Side-chain swaps in a minibinder against a DUF2200 family protein

A tyrosine on a loop marks the binding site on this DUF2200 family protein from Bacillota. Around it lie helices rich in lysine and arginine, with a few aspartates among them. The binder is a helical protein of 65 residues. All structures and outcomes here are computed, with each change judged from a predicted interface rather than by experiment.

Target sequence: MTSNERVYNYTFSSIYKNYVNKVERKDKPVEQLDALLKWLTELNDNELAEYKQNNATLREFFEAAPMNPRRKEIKGVVCGVRVEDIEDPLMQEIRYMDKIVDELARGKNFENIFR

Starting binder sequence: EKITKELADKLRKKYGGMPPADDVIDIIEEYDGKISEEEFKELVKKYLENYPNGEAKEMFDFLFQ

Folding the sequences together gives this model.
Amino acid sequence: MTSNERVYNYTFSSIYKNYVNKVERKDKPVEQLDALLKWLTELNDNELAEYKQNNATLREFFEAAPMNPRRKEIKGVVCGVRVEDIEDPLMQEIRYMDKIVDELARGKNFENIFR
Amino acid sequence: EKITKELADKLRKKYGGMPPADDVIDIIEEYDGKISEEEFKELVKKYLENYPNGEAKEMFDFLFQ
Repeated sequence: MTSNERVYNYTFSSIYKNYVNKVERKDKPVEQLDALLKWLTELNDNELAEYKQNNATLREFFEAAPMNPRRKEIKGVVCGVRVEDIEDPLMQEIRYMDKIVDELARGKNFENIFR
Repeated sequence: EKITKELADKLRKKYGGMPPADDVIDIIEEYDGKISEEEFKELVKKYLENYPNGEAKEMFDFLFQ
């Protein structure tokens, strides 16, 4: 699927910059964004900081990150797609990440975004 | 003139809600009828600048042709 492959080749650093734009537009602290990303990926501060600046693609990012097994409890719709129903494993990882960022931006209680 | 959610439907039809279109669709739906085209252009530029220039230009031209 050419549209999926296009997304997999975006860099994490580019996606992260837009996550920052999204949460700051909604007056949410970047510290909360980073906490959710660390929870999702099980990366530490230094590892996440490196990915914020390097050229790793989303495919490379998700292949390297340990990933929290509790992410599979993330349910619901983001961008018109129910995340638990996504069949492509890599697209599902990307959409788990999109979902928790969307929840933060929409003002869900921060402690309830963690699963 | 104010932007409306009709523009979001146009983007969904062409791009299926995939990045970078998903961020732009979210902005349109949140600000449906609430921001001017000028304000919307500035927001879109900020989001699209983080993507490869060819893709950003294509979407910008599609939105504001």

In the starting model, binder P19, P20, Y51, P52 and E55 gather around that tyrosine, target Y10. The binder's second helix presents acidic side chains toward target R25, K26 and R95, while its third lies along target S14, K17, N18 and N21. Every swap is in the binder. Each mutant is built on and compared with the current lead, initially the starting design.

The first mutant is P19K+E30D+S36T. In the second helix, P19 rests against target V7 and Y10, and E30 forms salt bridges with target R25 and K26; loop residue S36 has no lasting contact. This mutant is far more likely to bind, by the model, and becomes the current lead. K19 keeps the proline's contacts, reaches target I15 and pairs with target D98, despite lying near the positive R95. D30 retains its salt bridges, and T36 stays off the target. Lysine plausibly suits this spot because its hydrocarbon stem can pack while its tip finds an acid, though the swaps are not separated.

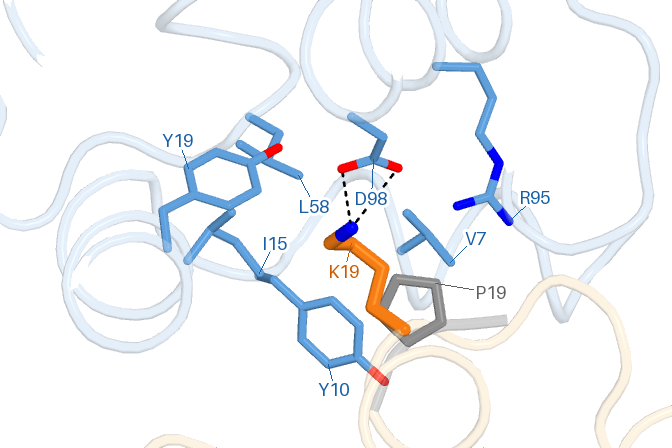
P19K, with the old side chain in gray, the new one in orange, and target residues including V7, Y10, I15, R95 and D98 in blue. Only one of the repeated predictions is pictured each time, with dashes for its possible hydrogen bonds; a bond that most other predictions lack is treated as absent in the text.

In I27L+K46E+E55D, the old I27 grazes target R25, and K46 in the third helix lies against target N21. E55, in the fourth helix, packs with target R6 and Y10, ion-pairing with the former and hydrogen-bonding to the latter. The set is expected to reduce affinity sharply. No reliable binding pose emerges, so the cause is uncertain; reversing the charge at 46 or reshaping the side chain at 27 could each contribute.

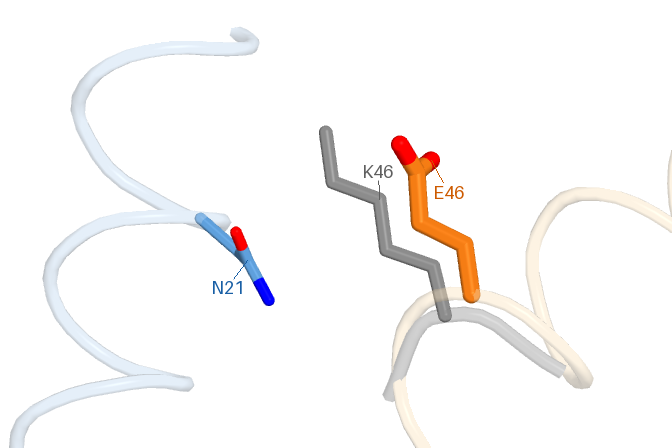
K46E overlaid on the current lead's pose, beside target N21.

D23Y+D26I+Y47I replaces polar groups with more hydrophobic ones. D23 hydrogen-bonds to target N18, and D26 pairs with target K22 and R25 while lying near the like-charged D102. Y47 packs on target N18 and N21 and hydrogen-bonds to R25 and the backbone of K22. The combination is predicted to be very harmful, and the model cannot place the binder confidently. Isoleucine has no polar side-chain group, so much of this network is probably lost.

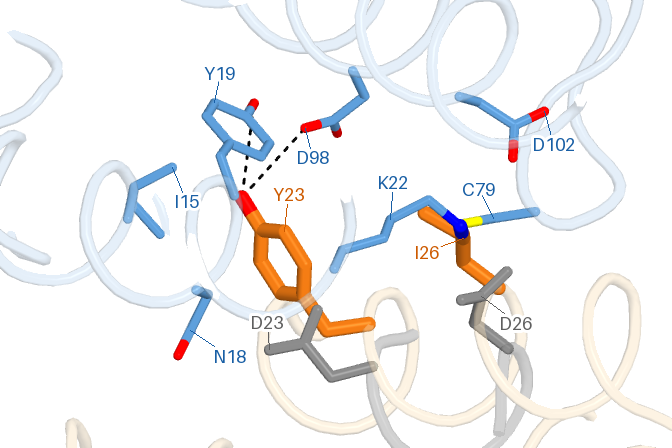
D26I and D23Y, with target residues including N18, Y19, K22 and D102.

Next comes P20D+D22N+K46H. P20 sits against target Y10 and K46 against target N21, while D22 touches target C79 and pairs with R95, close to the acidic D98. By the model, binding becomes much less likely, with no dependable pose to inspect. One possible cause is that aspartate is a poor substitute for a proline ring beside an aromatic side chain.

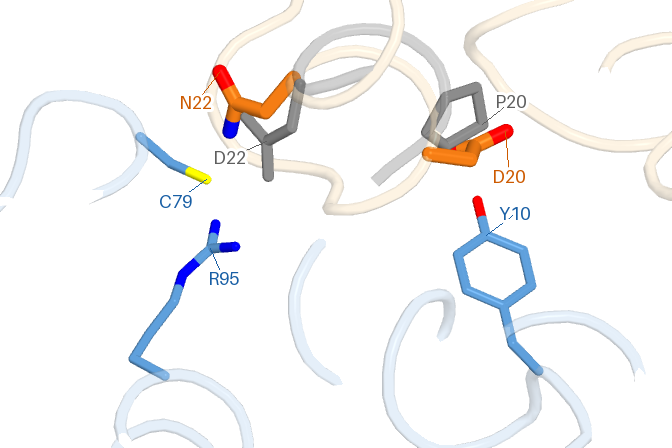
D22N and P20D overlaid on the current lead's pose, with target Y10, C79 and R95.

K19T+P20V+I27H alters both neighbors of target Y10 in the second helix, including the lysine paired with target D98, along with the isoleucine that brushes target R25. A large drop in affinity is expected, and the binder's placement is uncertain. Threonine cannot reproduce lysine's reach or charge, and consecutive beta-branched residues may also unsettle the start of the helix.

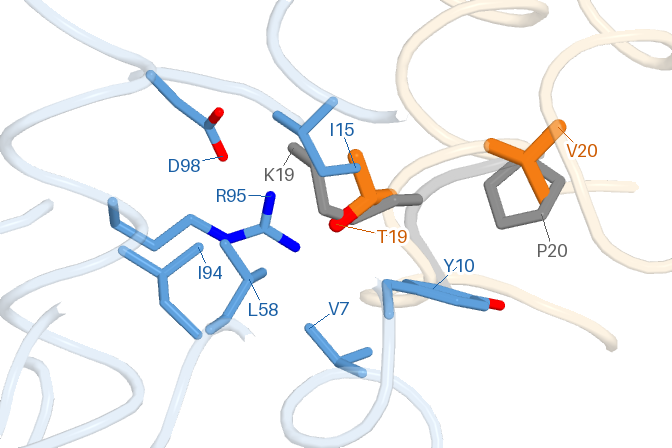
K19T and P20V overlaid on the current lead's pose, with target residues including V7, Y10, I15 and D98.

D22E+N50T+E55W changes the partner of target R95, the asparagine that packs on target K17 and N18 and hydrogen-bonds to N18, and the glutamate bonded to target R6 and Y10. These swaps are predicted to be strongly harmful. E22 still touches C79 but misses R95, and W55 only skims R6 and Y10. T50 keeps its hydrogen bonds but packs on target S14 instead of N18. Elsewhere, binder D26 loses target R25 and binder Y47 stops packing on N18. The vanished polar contacts offer a likely explanation, though no swap can be singled out.

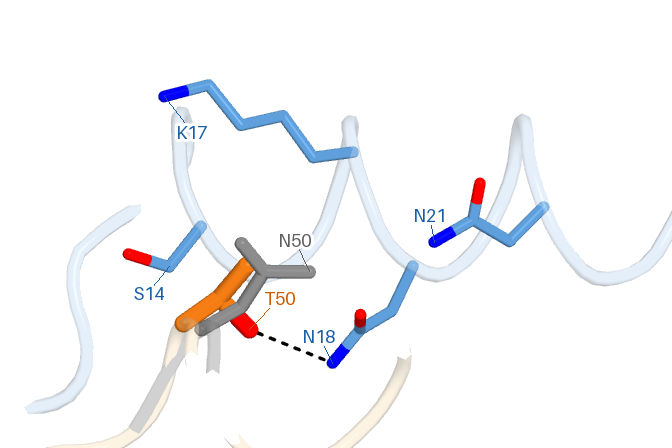
N50T, with target S14, K17, N18 and N21.

In D26W+L43Q+P52L, the original D26 pairs with target K22 and R25, L43 lightly touches R25, and loop residue P52 lies on target Y10. The mutant is far less likely to bind, by the model, which finds no convincing pose. Tryptophan puts uncharged bulk against a basic patch, and losing the proline may loosen the loop beside Y10.

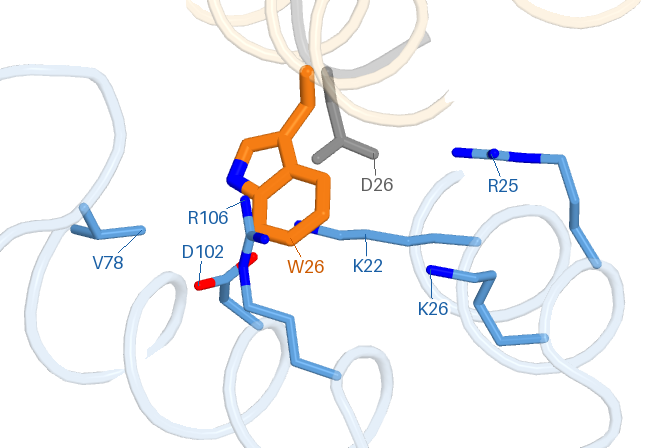
D26W overlaid on the current lead's pose, with target residues including K22, R25, K26 and D102.

D26Y+N50T+E55Q revisits the acid facing target K22 and R25, the asparagine at target N18, and the acid facing target R6. The prediction is a steep reduction in affinity, again without a trustworthy pose. Removing negative charge opposite separate basic parts of the target is a plausible cause, although T50 may contribute.

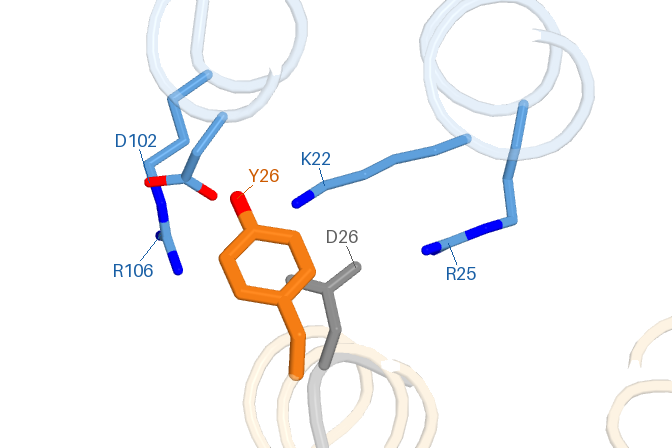
D26Y overlaid on the current lead's pose, with target K22, R25, D102 and R106.

The single swap G54E changes a glycine in the fourth helix that has no persistent contact with the target. It is predicted to be helpful and joins the current lead. E54 makes no steady contact either, so the contacts do not explain the gain. Glutamate favors helices more than glycine does and may steady the segment carrying binder E55.

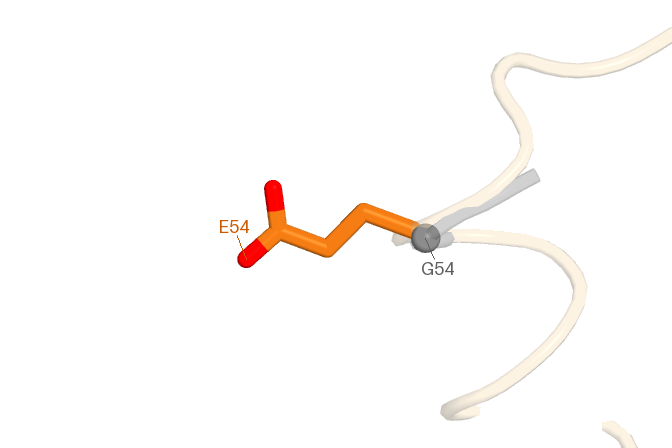
G54E, with no target residue near enough to be drawn.

Y47R+N50S+E55L replaces the tyrosine spanning target N18, N21, K22 and R25, the asparagine lying on target S14, K17 and N18, and the glutamate now touching target R6 and hydrogen-bonding to Y10. Together they are expected to reduce affinity greatly, and no confident pose remains. Arginine would bring positive charge to an already basic surface, while serine has less reach and leucine's side chain cannot hydrogen-bond.

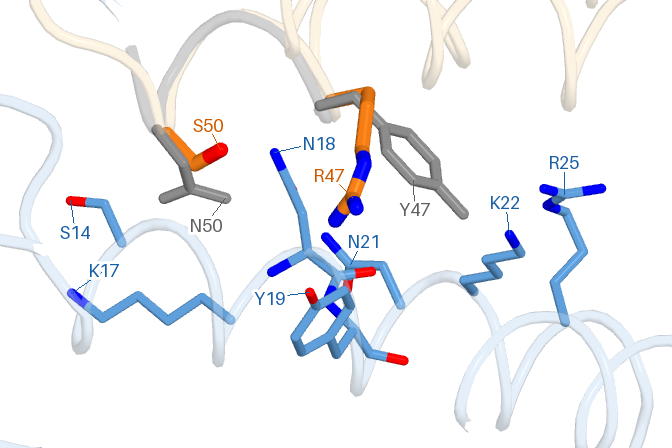
Y47R and N50S overlaid on the current lead's pose, with target residues including S14, N18, N21, K22 and R25.

N53P+E55D+F60Y lies wholly in the fourth helix, where E55 meets target R6 and Y10 but N53 and F60 have no regular target partner. The model rates this mutant more likely to bind, and all three swaps are carried forward. D55 forms a salt bridge with R6 while still packing on and hydrogen-bonding to Y10, and binder E58 now pairs with R6 too. P53 and Y60 remain clear of the target. Proline often suits a helix's first turn and may help position these acids. E55D also appeared in I27L+K46E+E55D, which suggests that its companions there, or the different background, caused that predicted loss.

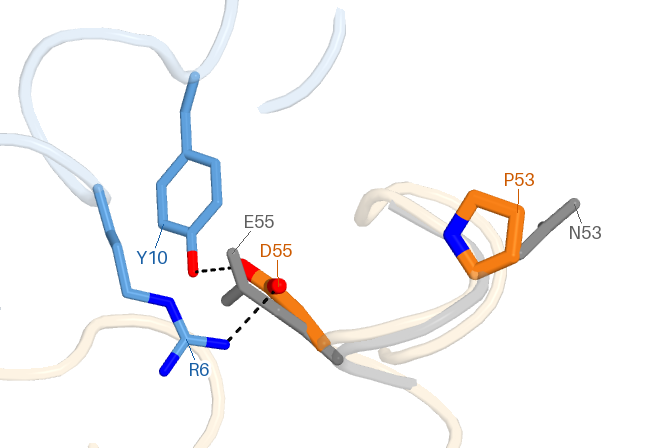
E55D and N53P, with target R6 and Y10.

I27V+D55N+E58F trims the residue grazing target R25 and replaces both acids paired with target R6. This is predicted to be harmful. V27 still skims R25 and N55 keeps its contacts with target Y10, but the salt bridges to R6 disappear, and F58 finds no stable partner. Binder M18 also loses target R6 and V7. Hydrogen bonding to Y10 apparently does not make up for the weaker hold around the arginine.

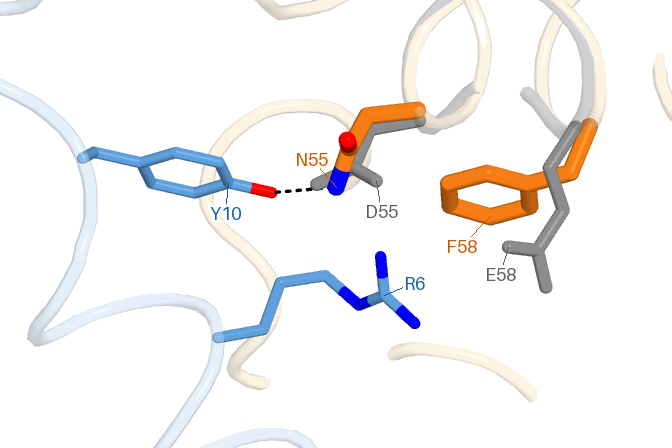
D55N and E58F, with target R6 and Y10.

V44A shortens a third-helix residue with no sustained target contact. The swap is predicted to be harmless but no real help, and is not kept. A44 likewise stays off the target, and alanine is presumably comfortable in this helix.

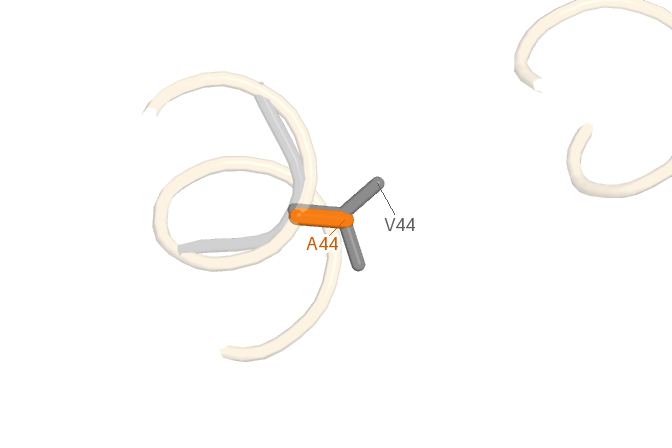
V44A, with no target residue within drawing range.

K19N+D26Q+D30Q substitutes amides for the lysine paired with target D98 and the aspartates paired with target K22, R25 and K26. Binding is much less likely, by the model. N19 contacts target Y10 but gives up V7, I15 and D98, and binder P20 also loses Y10. Q26 hydrogen-bonds to K22 and Q30 to R25. Neutral hydrogen bonds seem unable to replace these salt bridges, although the lost packing may matter as much.

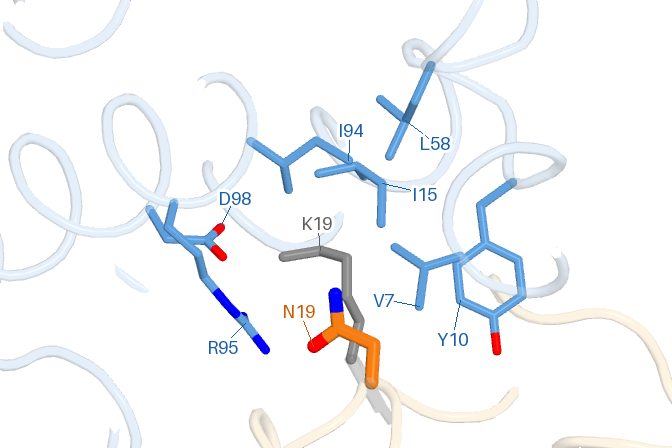
K19N, with target residues including V7, Y10, I15, R95 and D98.

I27P changes only a residue in the second helix that makes glancing contact with target R25. It is expected to reduce affinity severely, and the binder has no well-defined pose. So small a contact hardly explains this. More likely, proline, which lacks a backbone NH, disrupts the helix carrying D26 and D30.

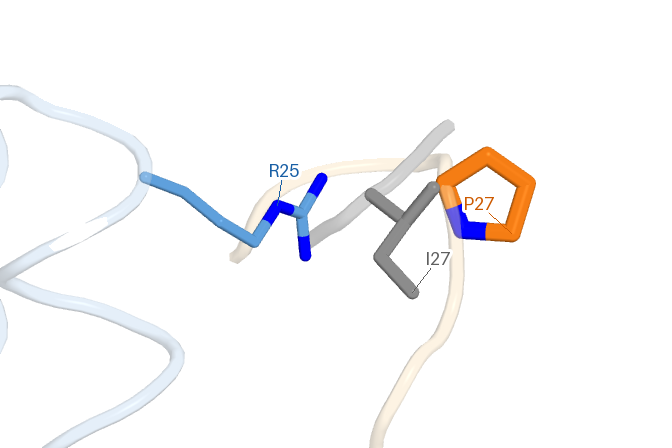
I27P overlaid on the current lead's pose, beside target R25.

E38K+E42K+D61N removes acids from the third and fourth helices, none in steady contact with the target. Expected affinity is about unchanged, and the current lead stays. The new residues also make no lasting contact, suggesting that where a charge sits matters more than the binder's net charge.

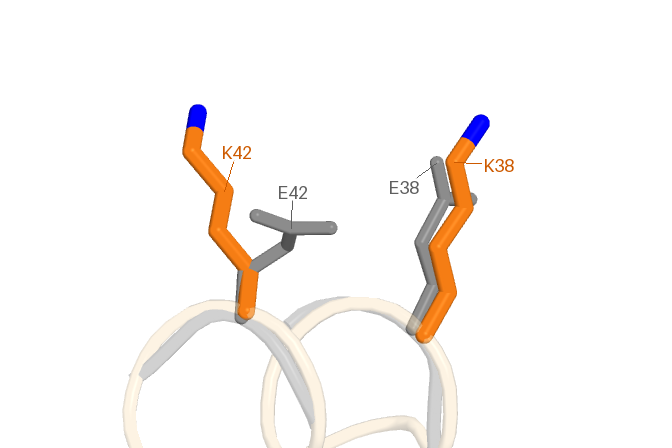
E38K and E42K, with no target residue close enough to show.

I3V+K45E+D61N alters an early loop and the third and fourth helices, again at positions without regular target contacts. The model finds it about as likely to bind, and it is not adopted. None of the replacements engages the target, which probably explains the tolerance.

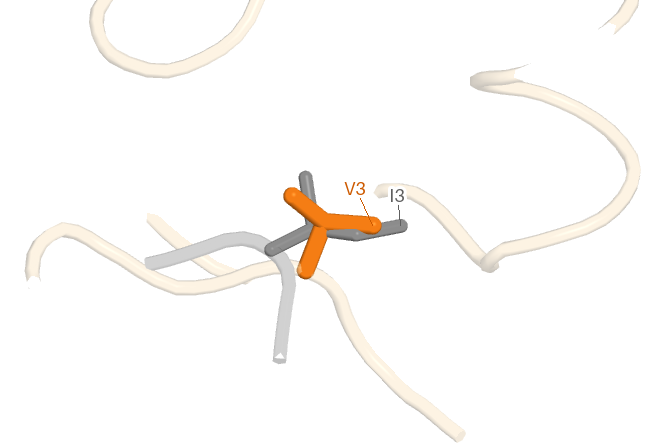
I3V, with no target residue near enough to appear.

D22N neutralizes the aspartate that touches target C79 and pairs with R95 near D98. It is predicted to be neither helpful nor harmful, so D22 stays. N22 keeps C79 but loses the salt bridge, and binder D26 no longer pairs with target R25. Relief of repulsion from D98 may offset these losses. The result also points toward P20D or K46H as the trouble in P20D+D22N+K46H, though that mutant had a different background.

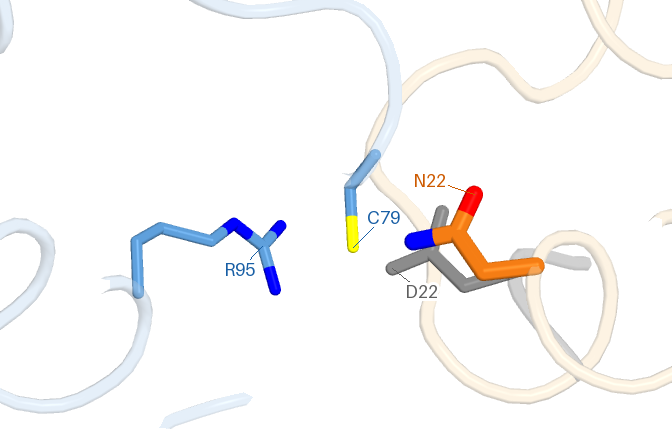
D22N, with target C79 and R95.

The best design overall carries P19K+E30D+S36T+N53P+G54E+E55D+F60Y. It has a confidently predicted interface and is far more likely to bind, by the model, than the starting design.

Final binder sequence: EKITKELADKLRKKYGGMKPADDVIDIIEDYDGKITEEEFKELVKKYLENYPPEDAKEMYDFLFQ

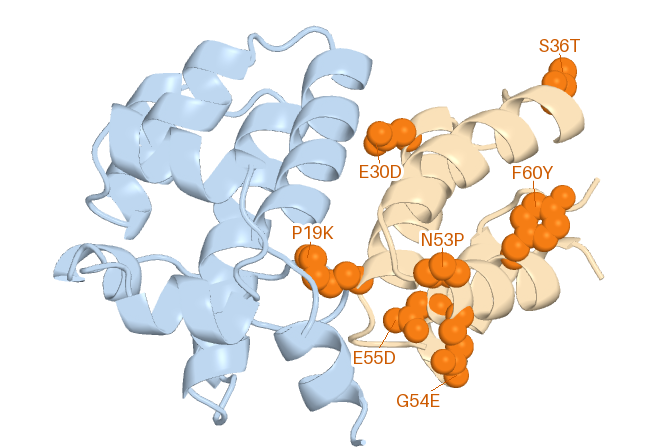
The final complex, with the target in pale blue, the binder in pale orange, and side chains that differ from the start as orange spheres.

The predictions favor a binder that surrounds target Y10 and matches the nearby charges. At binder position 19 they favor a long, positive side chain that packs on target V7, Y10 and I15 and reaches D98, with P20, Y51 and P52 completing the packing around Y10. They favor acids at 26 and 30 for target K22, R25 and K26, and at 55 and 58 for target R6. Binder Y47 and N50 supply packing and hydrogen bonds around target N18. Most of these preferences come from combined swaps, so individual contributions remain uncertain.

Away from direct contact, the predictions favor glutamate over glycine at 54, and tolerate the swaps tried at 3, 38, 42, 44, 45 and 61. Position 22 accepts asparagine as well as aspartate. They argue against proline at 27, neutral or hydrophobic replacements for the acids facing target R6, K22, R25 and K26, shorter uncharged residues at 19, and giving up the tyrosine at 47.